Researcher: The target is a RelE/ParE family toxin of a type II toxin-antitoxin system from Sulfurimonas sp.: MQIIFKDSFSARLDEILDYISEDSVKEALSFNSQLYKKIKDIPLMPYKCRKSTHYNNDNIRDLIFKGYTIAYLVGHEHIVILGILKYRQTF

The starting design is a 78-residue minibinder: DNVIYDGVDFSSSASQEQLEAIMEILRKVRNGEISVREAIRIYEAMLKELEALNKYKFARKLLRVLIEELKEIAKKQQ

Backbone model:
Amino acid sequence: MQIIFKDSFSARLDEILDYISEDSVKEALSFNSQLYKKIKDIPLMPYKCRKSTHYNNDNIRDLIFKGYTIAYLVGHEHIVILGILKYRQTF
Amino acid sequence: DNVIYDGVDFSSSASQEQLEAIMEILRKVRNGEISVREAIRIYEAMLKELEALNKYKFARKLLRVLIEELKEIAKKQQ
């Protein structure tokens, strides 16, 4: 099962990394590396993460990572990484 | 689920793949698999492409830093 990244995810991730890098480029690279490892593991258990709160589709799941939500679609032969958003901070 | 996910989008996930490619090139330089000058050439080509897109500020920032560091190393090797 292959992983495909939508441009919307890639562009938003770059914005997040740019923000982190204002404090530390090393920290931005660490964030990216850790996130990539989590994403790479999705095909092992594609439905492990909770159903997306933003889509009405059981095949769209939310991975929570360091205060961010990564939405992905479980397709037949692919995992499609749809986007990344800031996790809501209010109770 | 037979929906074709846009094949253009498959090849255009550049930010994530670019960062992995950047780090792989750096690993190859450290291991002696490619020369410092070849790495500079590759990074400059990548930076030109991303600048034309006017996107991916972090990837462009990283490439600029790495190009400068590698150029300093190349001077010392001469």

Where do they meet?

Modeller: Mainly on a helical face of the target, where hydrophobic Leu13, Leu17, Val25, Ala28, Leu29 and Tyr36 lie beside polar Ser10, Asp14, Asp18, Ser21 and Asn32. The structures and outcomes here are all computed, and none is measured. Every swap is in the binder, and each variant is compared with the parent, the best design so far.

Researcher: Phe10, in a loop, grazes target Ile4. Phe58, in helix 3, lies against target Leu17, Asp18, Ser21, Val25, Ala28 and Leu29, and its backbone hydrogen-bonds to Asp14. Are Phe10 to Leu and Phe58 to Leu worth making together?

Modeller: Probably not; binding is predicted to fall, and no reliable pose emerges. Leucine may be too small to cover the ring's broad patch, though the two swaps are not separated here.

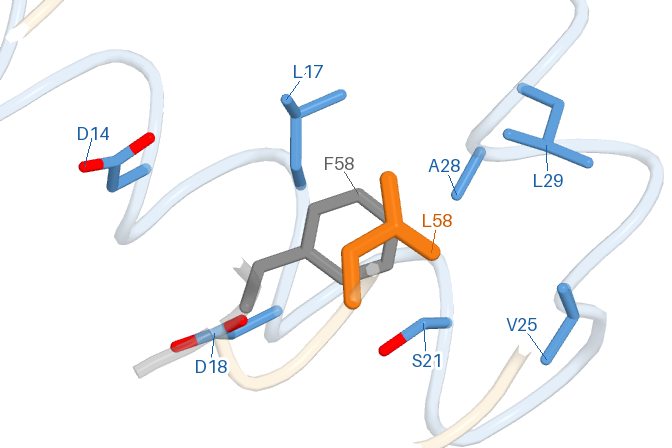
Phe58 to Leu beside target Leu17, Val25 and Leu29, with the old side chain gray, the new one orange and target residues blue. These views use one predicted model apiece and draw its polar contacts as dashes; a bond that most other predictions lack is treated as absent in the text.

Researcher: Asp1 just reaches target His76. What's the verdict on Asp1 to Glu?

Modeller: Indifferent: no real change is predicted. The pose shifts, and Glu1 finds no lasting partner. The swap keeps the charge at a chain end that probably contributes little.

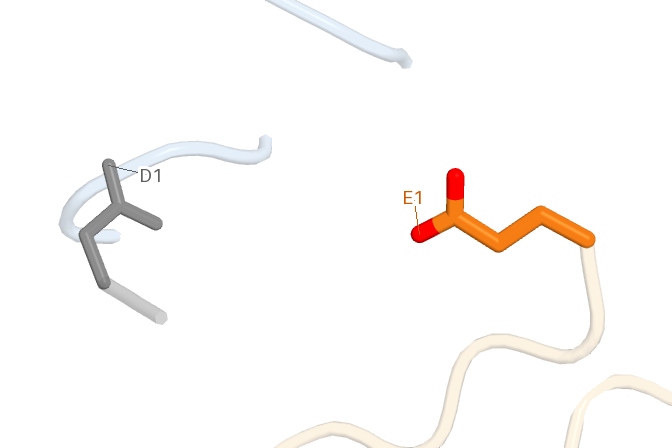
Asp1 to Glu, with the old binder overlaid on the new pose and no target residue close enough to draw.

Researcher: Tyr5 rests on target Leu73, and Leu19 brushes target Leu17 and Asn32. After Tyr5 to Leu and Leu19 to Gln, how does the binder compare?

Modeller: It is expected to bind comparably. In a shifted pose, Gln19 hydrogen-bonds to target Asn32 while Leu5 only skims Leu73. A small gain may offset a small loss.

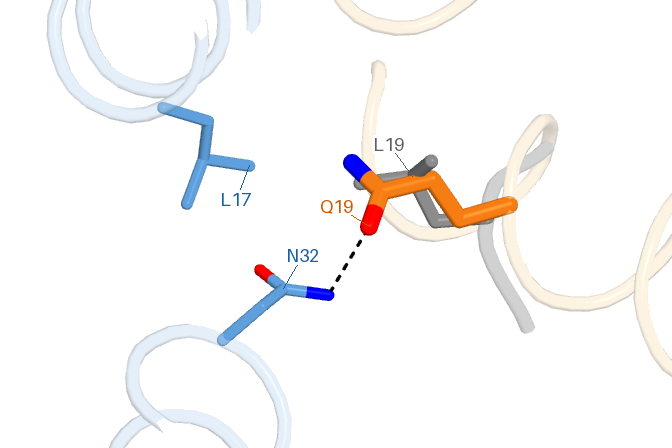
Leu19 to Gln beside target Leu17 and Asn32.

Researcher: Gln16, in helix 1, leans on target Phe5. Is Gln16 to His worthwhile, along with Tyr5 to Phe at the contact with target Leu73?

Modeller: Not for binding; no change is expected. Phe5 of the binder keeps that contact, so the hydroxyl seems dispensable. His16 meets target Phe5 and Tyr36, but the binder's Glu20 loses Tyr36, perhaps an even trade.

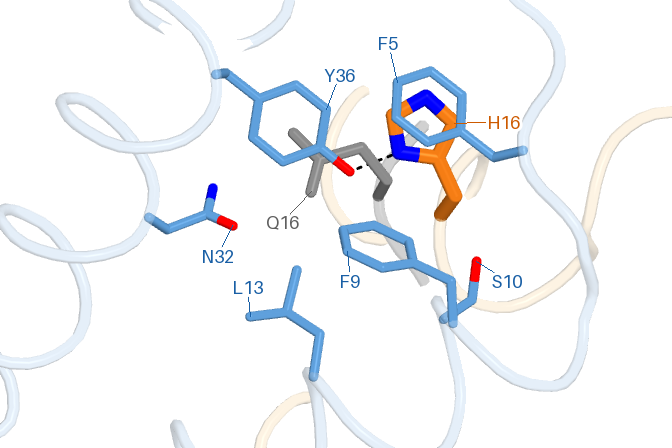
Gln16 to His among target Phe5, Phe9, Leu13 and Tyr36.

Researcher: What about Leu19 to Val, at its light contact with target Leu17 and Asn32, plus Phe58 to Pro on the patch between target Leu17 and Leu29?

Modeller: Unfavorable: much weaker predicted binding, with no trustworthy pose. Proline lacks both the ring and a backbone NH, so it could cost the packing and the bond to target Asp14. Val19 may share the blame.

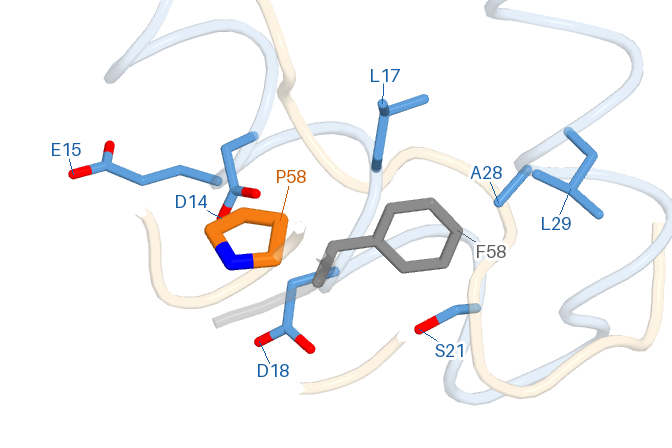
Phe58 to Pro, overlaid on the earlier pose, near target Asp14, Leu17 and Leu29.

Researcher: Ser13 lightly meets target Phe5, Asp7 and Ser10, as Phe10 does target Ile4. How does Ser13 to Glu with Phe10 to Leu compare?

Modeller: Predicted binding is about the same. The pose moves, putting Leu10 against target Val80 and Glu13 against target Asp7. Since Leu10 is tolerated here, Leu58 looks the likelier cause of the first variant's loss.

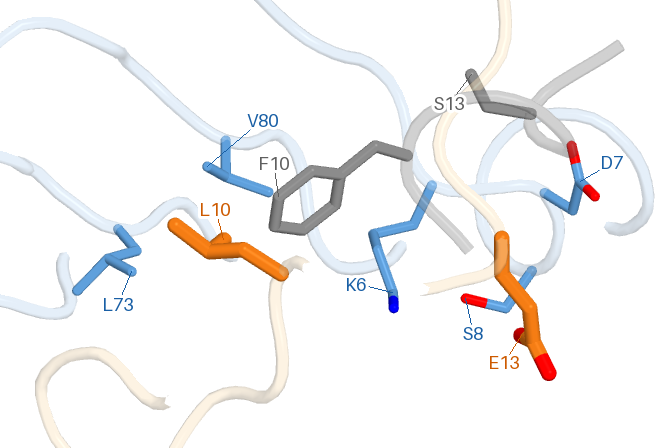
Ser13 to Glu and Phe10 to Leu, with the old binder overlaid on the new pose, near target Asp7 and Val80.

Researcher: Is it worth pairing Gln16 to Leu, against target Phe5, with Phe58 to Lys, over target Leu17 and Leu29?

Modeller: Probably not; binding is predicted to fall sharply, and the pose is uncertain. A charge on that hydrophobic patch would be costly to bury, though Leu16 could also contribute.

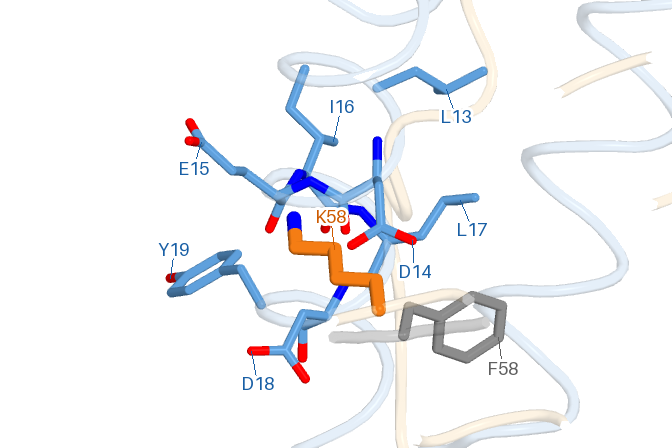
Phe58 to Lys, overlaid on the earlier pose, near target Asp14, Leu17 and Asp18.

Researcher: And the verdict on Gln16 to His alone, at its contact with target Phe5?

Modeller: Indifferent: no real change is expected. The pose shifts and His16 only grazes target Phe5, so histidine appears to offer nothing over glutamine.

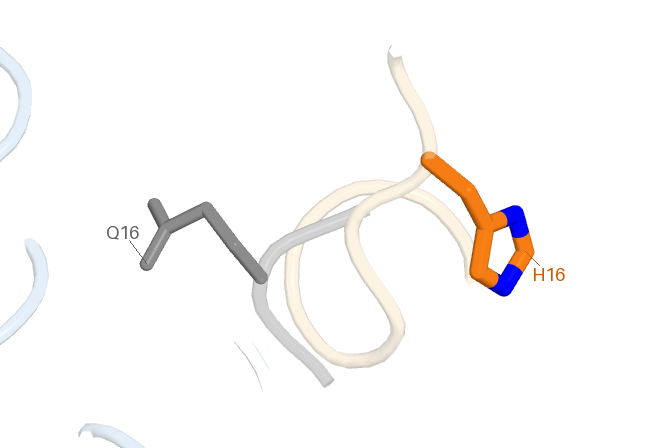
Gln16 to His, with the old binder overlaid on the new pose and no target residue close enough to draw.

Researcher: Lys57 hydrogen-bonds to target Asp14 through its backbone. How does Lys57 to Arg compare with the parent?

Modeller: It is predicted to bind comparably. Arg57 keeps that bond and adds a salt bridge to target Asp18, while the binder's Tyr56 reaches target Ala11 in a shifted pose. The contacts don't explain why these additions bring no gain.

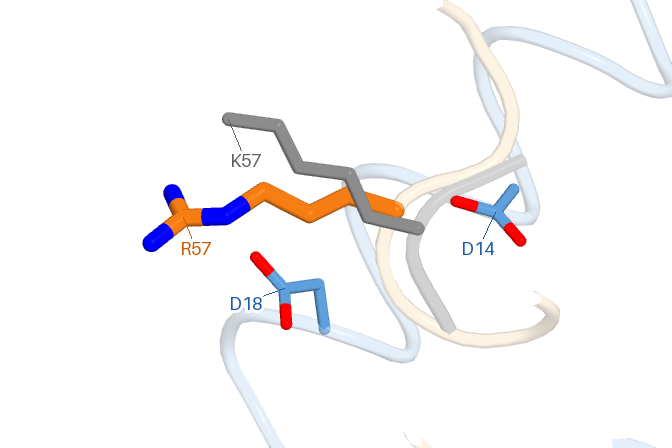
Lys57 to Arg beside target Asp14 and Asp18.

Researcher: Lys57 and Phe58 both bond to target Asp14, and Phe58 covers the hydrophobic patch. Is Lys57 to Tyr with Phe58 to Lys worth it?

Modeller: Probably not; a large drop in binding is predicted, with no dependable pose. An aromatic ring next door apparently cannot stand in for the one at 58.

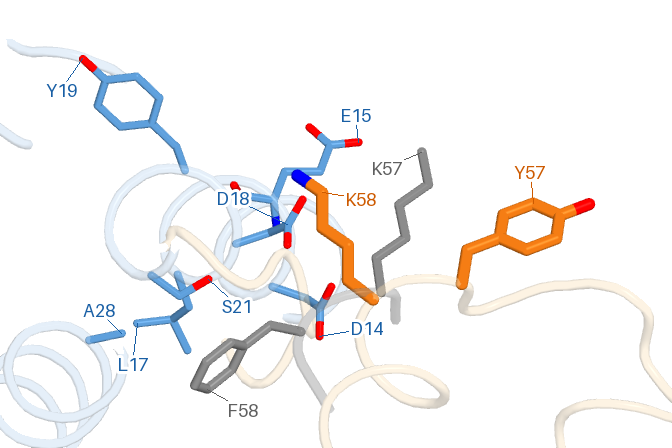
Lys57 to Tyr and Phe58 to Lys, overlaid on the earlier pose, near target Asp14, Leu17 and Asp18.

Researcher: Ser12 brushes target Asp7. What's the verdict on Ser12 to Asp plus Phe58 to Tyr, on the patch around target Val25?

Modeller: Unfavorable: weaker predicted binding and an unresolved pose. The added hydroxyl may fit the patch poorly, or Asp12 may repel target Asp7. This pair cannot tell us which.

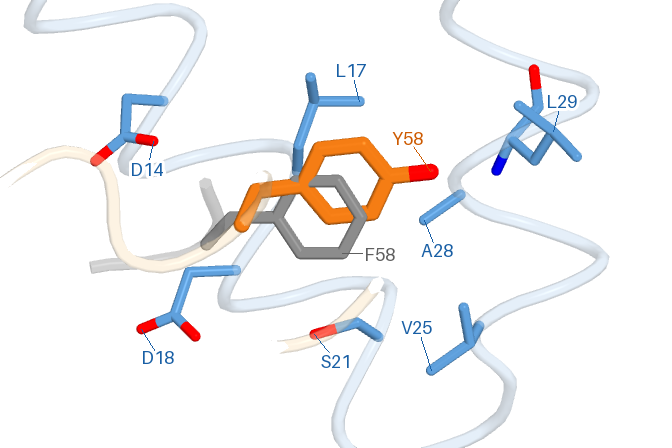
Phe58 to Tyr among target Leu17, Ser21, Val25 and Leu29.

Researcher: Take Ser13 to Gln, close to target Phe5, Asp7 and Ser10, with Phe58 to Leu on the same patch as before. How does that compare?

Modeller: It is expected to bind worse, without a convincing pose. Both variants carrying Leu58 lose ground, which suggests that hydrophobicity alone is not enough there.

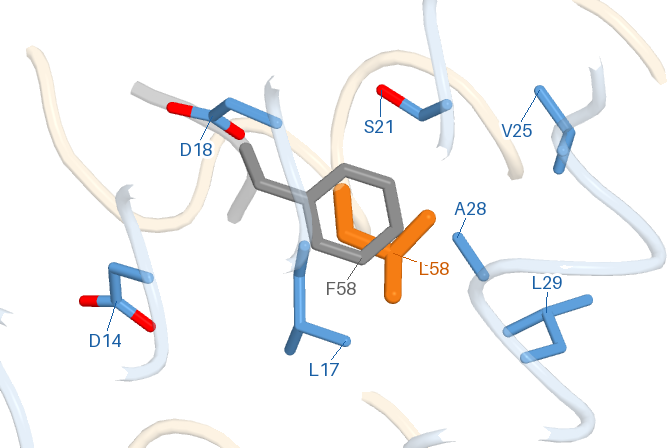
Phe58 to Leu among target Leu17, Val25, Ala28 and Leu29.

Researcher: Is Phe58 to Lys worthwhile by itself, replacing the ring against target Leu17, Val25 and Leu29?

Modeller: Probably not; binding is predicted to fall steeply, and no pose is credible. This swap alone is enough to account for the losses in both pairs containing it. Even with target Asp14 and Asp18 nearby, the spot seems to need nonpolar bulk.

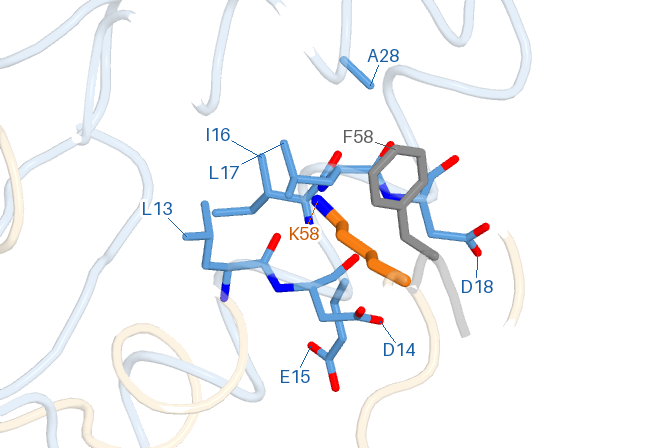
Phe58 to Lys alone, overlaid on the earlier pose, near target Asp14, Leu17 and Asp18.

Researcher: Asp9 sits near the like charge of target Asp7. Lys61 forms a salt bridge with target Asp18 and a hydrogen bond with Ser21. What's the verdict on Asp9 to Asn with Lys61 to Arg?

Modeller: Favorable: much stronger predicted binding, so this becomes the parent. Arg61 keeps both bonds and spreads along target Ser21, Glu22 and Val25. Neutral Asn9 removes the repulsion and grazes target Ile3. As the pose shifts, binder Phe10 meets target Tyr36 and Lys40, and binder Gln16 bonds to target Asn32. Binder Tyr56 and Ala59 lose target Asp14, and binder Glu20 loses Tyr36.

Neither swap can take sole credit. Several earlier variants also lose the repulsion without gaining, so that relief may not be the whole explanation.

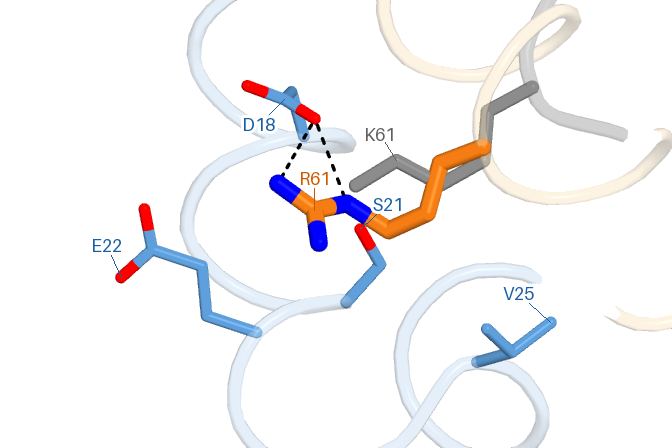
Lys61 to Arg beside target Asp18, Ser21, Glu22 and Val25.

Researcher: Ser15, in helix 1, only skims target Ser10. After Ser15 to Tyr, how does the binder compare with this parent?

Modeller: It is predicted to bind better, and the swap is carried forward. Tyr15 lies along target Ser10, Leu13, Asp14 and Leu17 and hydrogen-bonds to Asp14. The ring probably fills space that serine leaves empty, while its hydroxyl suits the acidic edge. The pose adjusts: binder Gln16 gains target Leu13 and binder Glu20 regains Tyr36, while Phe10 gives up its new contacts.

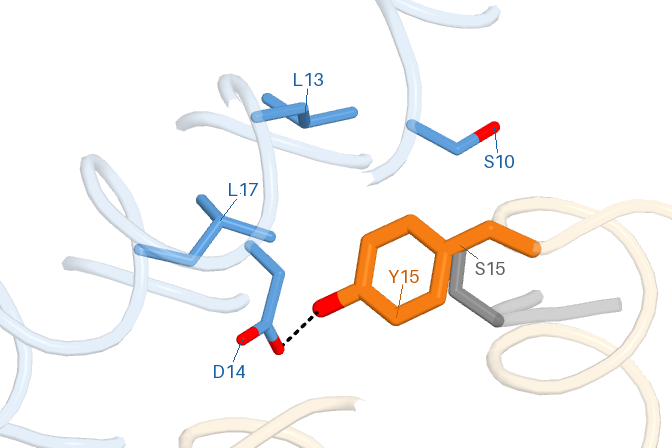
Ser15 to Tyr beside target Ser10, Leu13, Asp14 and Leu17.

Researcher: Lys75, late in helix 3, has no lasting target contact. Is Lys75 to Arg worth it?

Modeller: Not for binding; no change is expected. Arg75 has no steady partner either, presumably because it lies away from the interface.

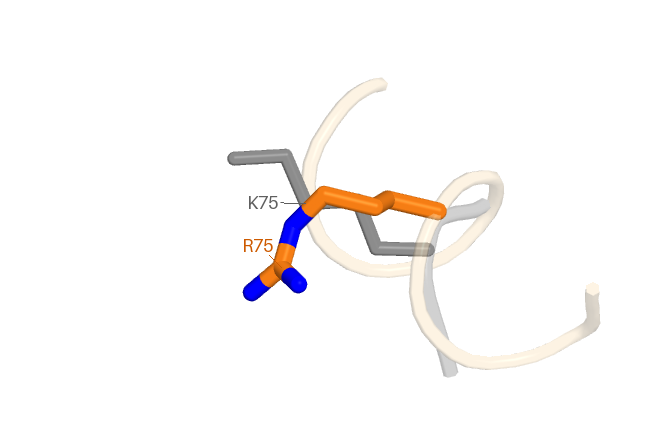
Lys75 to Arg, with no target residue close enough to draw.

Researcher: In this parent, Phe58 covers target Leu17, Asp18, Ser21, Ala28 and Leu29 and bonds to Asp14. What's the verdict on Phe58 to Met?

Modeller: Unfavorable: much weaker predicted binding. Met58 still reaches most of that patch, but loses target Asp18 and the backbone bond to Asp14. The pose shifts, and binder Tyr15 loses target Ser10, Leu13 and its own bond to Asp14. A flexible chain probably cannot seat the binder as the rigid ring does.

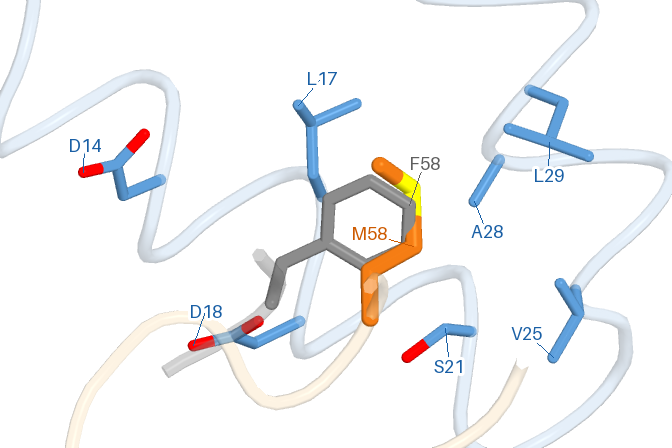
Phe58 to Met among target Asp14, Leu17, Ala28 and Leu29.

Researcher: Which design comes out best overall?

Modeller: The one carrying Asp9 to Asn, Ser15 to Tyr and Lys61 to Arg, with a confidently modelled interface and far stronger predicted binding than the start: DNVIYDGVNFSSSAYQEQLEAIMEILRKVRNGEISVREAIRIYEAMLKELEALNKYKFARRLLRVLIEELKEIAKKQQ

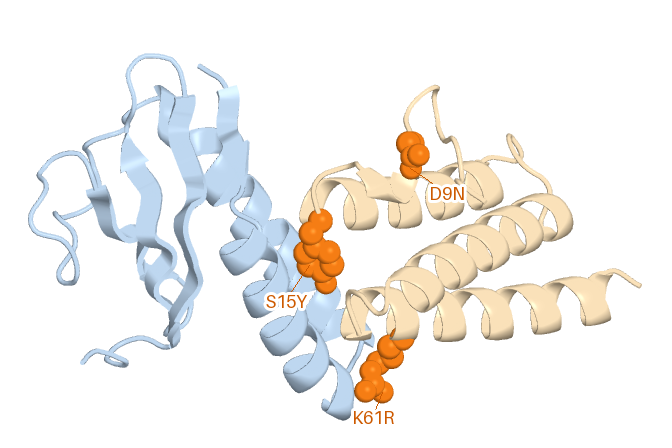
The final complex, with the target pale blue, the binder pale orange and the side chains that differ from the start as orange spheres.

Researcher: So what does this target want from a binder?

Modeller: The predictions favor phenylalanine at binder position 58, over target Leu17, Ala28 and Leu29, with Met23 and Leu62 also covering target Leu29. They favor a large ring with a hydrogen-bond donor, tyrosine, at 15. Target Asp14 accepts bonds from that tyrosine and from the backbone of binder residues 57 to 59, so that geometry is worth preserving. Arg61 pairs with target Asp18 and is favored together with neutral Asn9. Binder Gln16 supplies an amide for target Asn32 and, with Glu20, rests against target Tyr36.

Above all, the predictions argue against replacing Phe58: lysine and methionine each cost a great deal alone, and every pair containing leucine, proline or tyrosine there also loses. Conservative swaps at the binder's ends offer no predicted gain.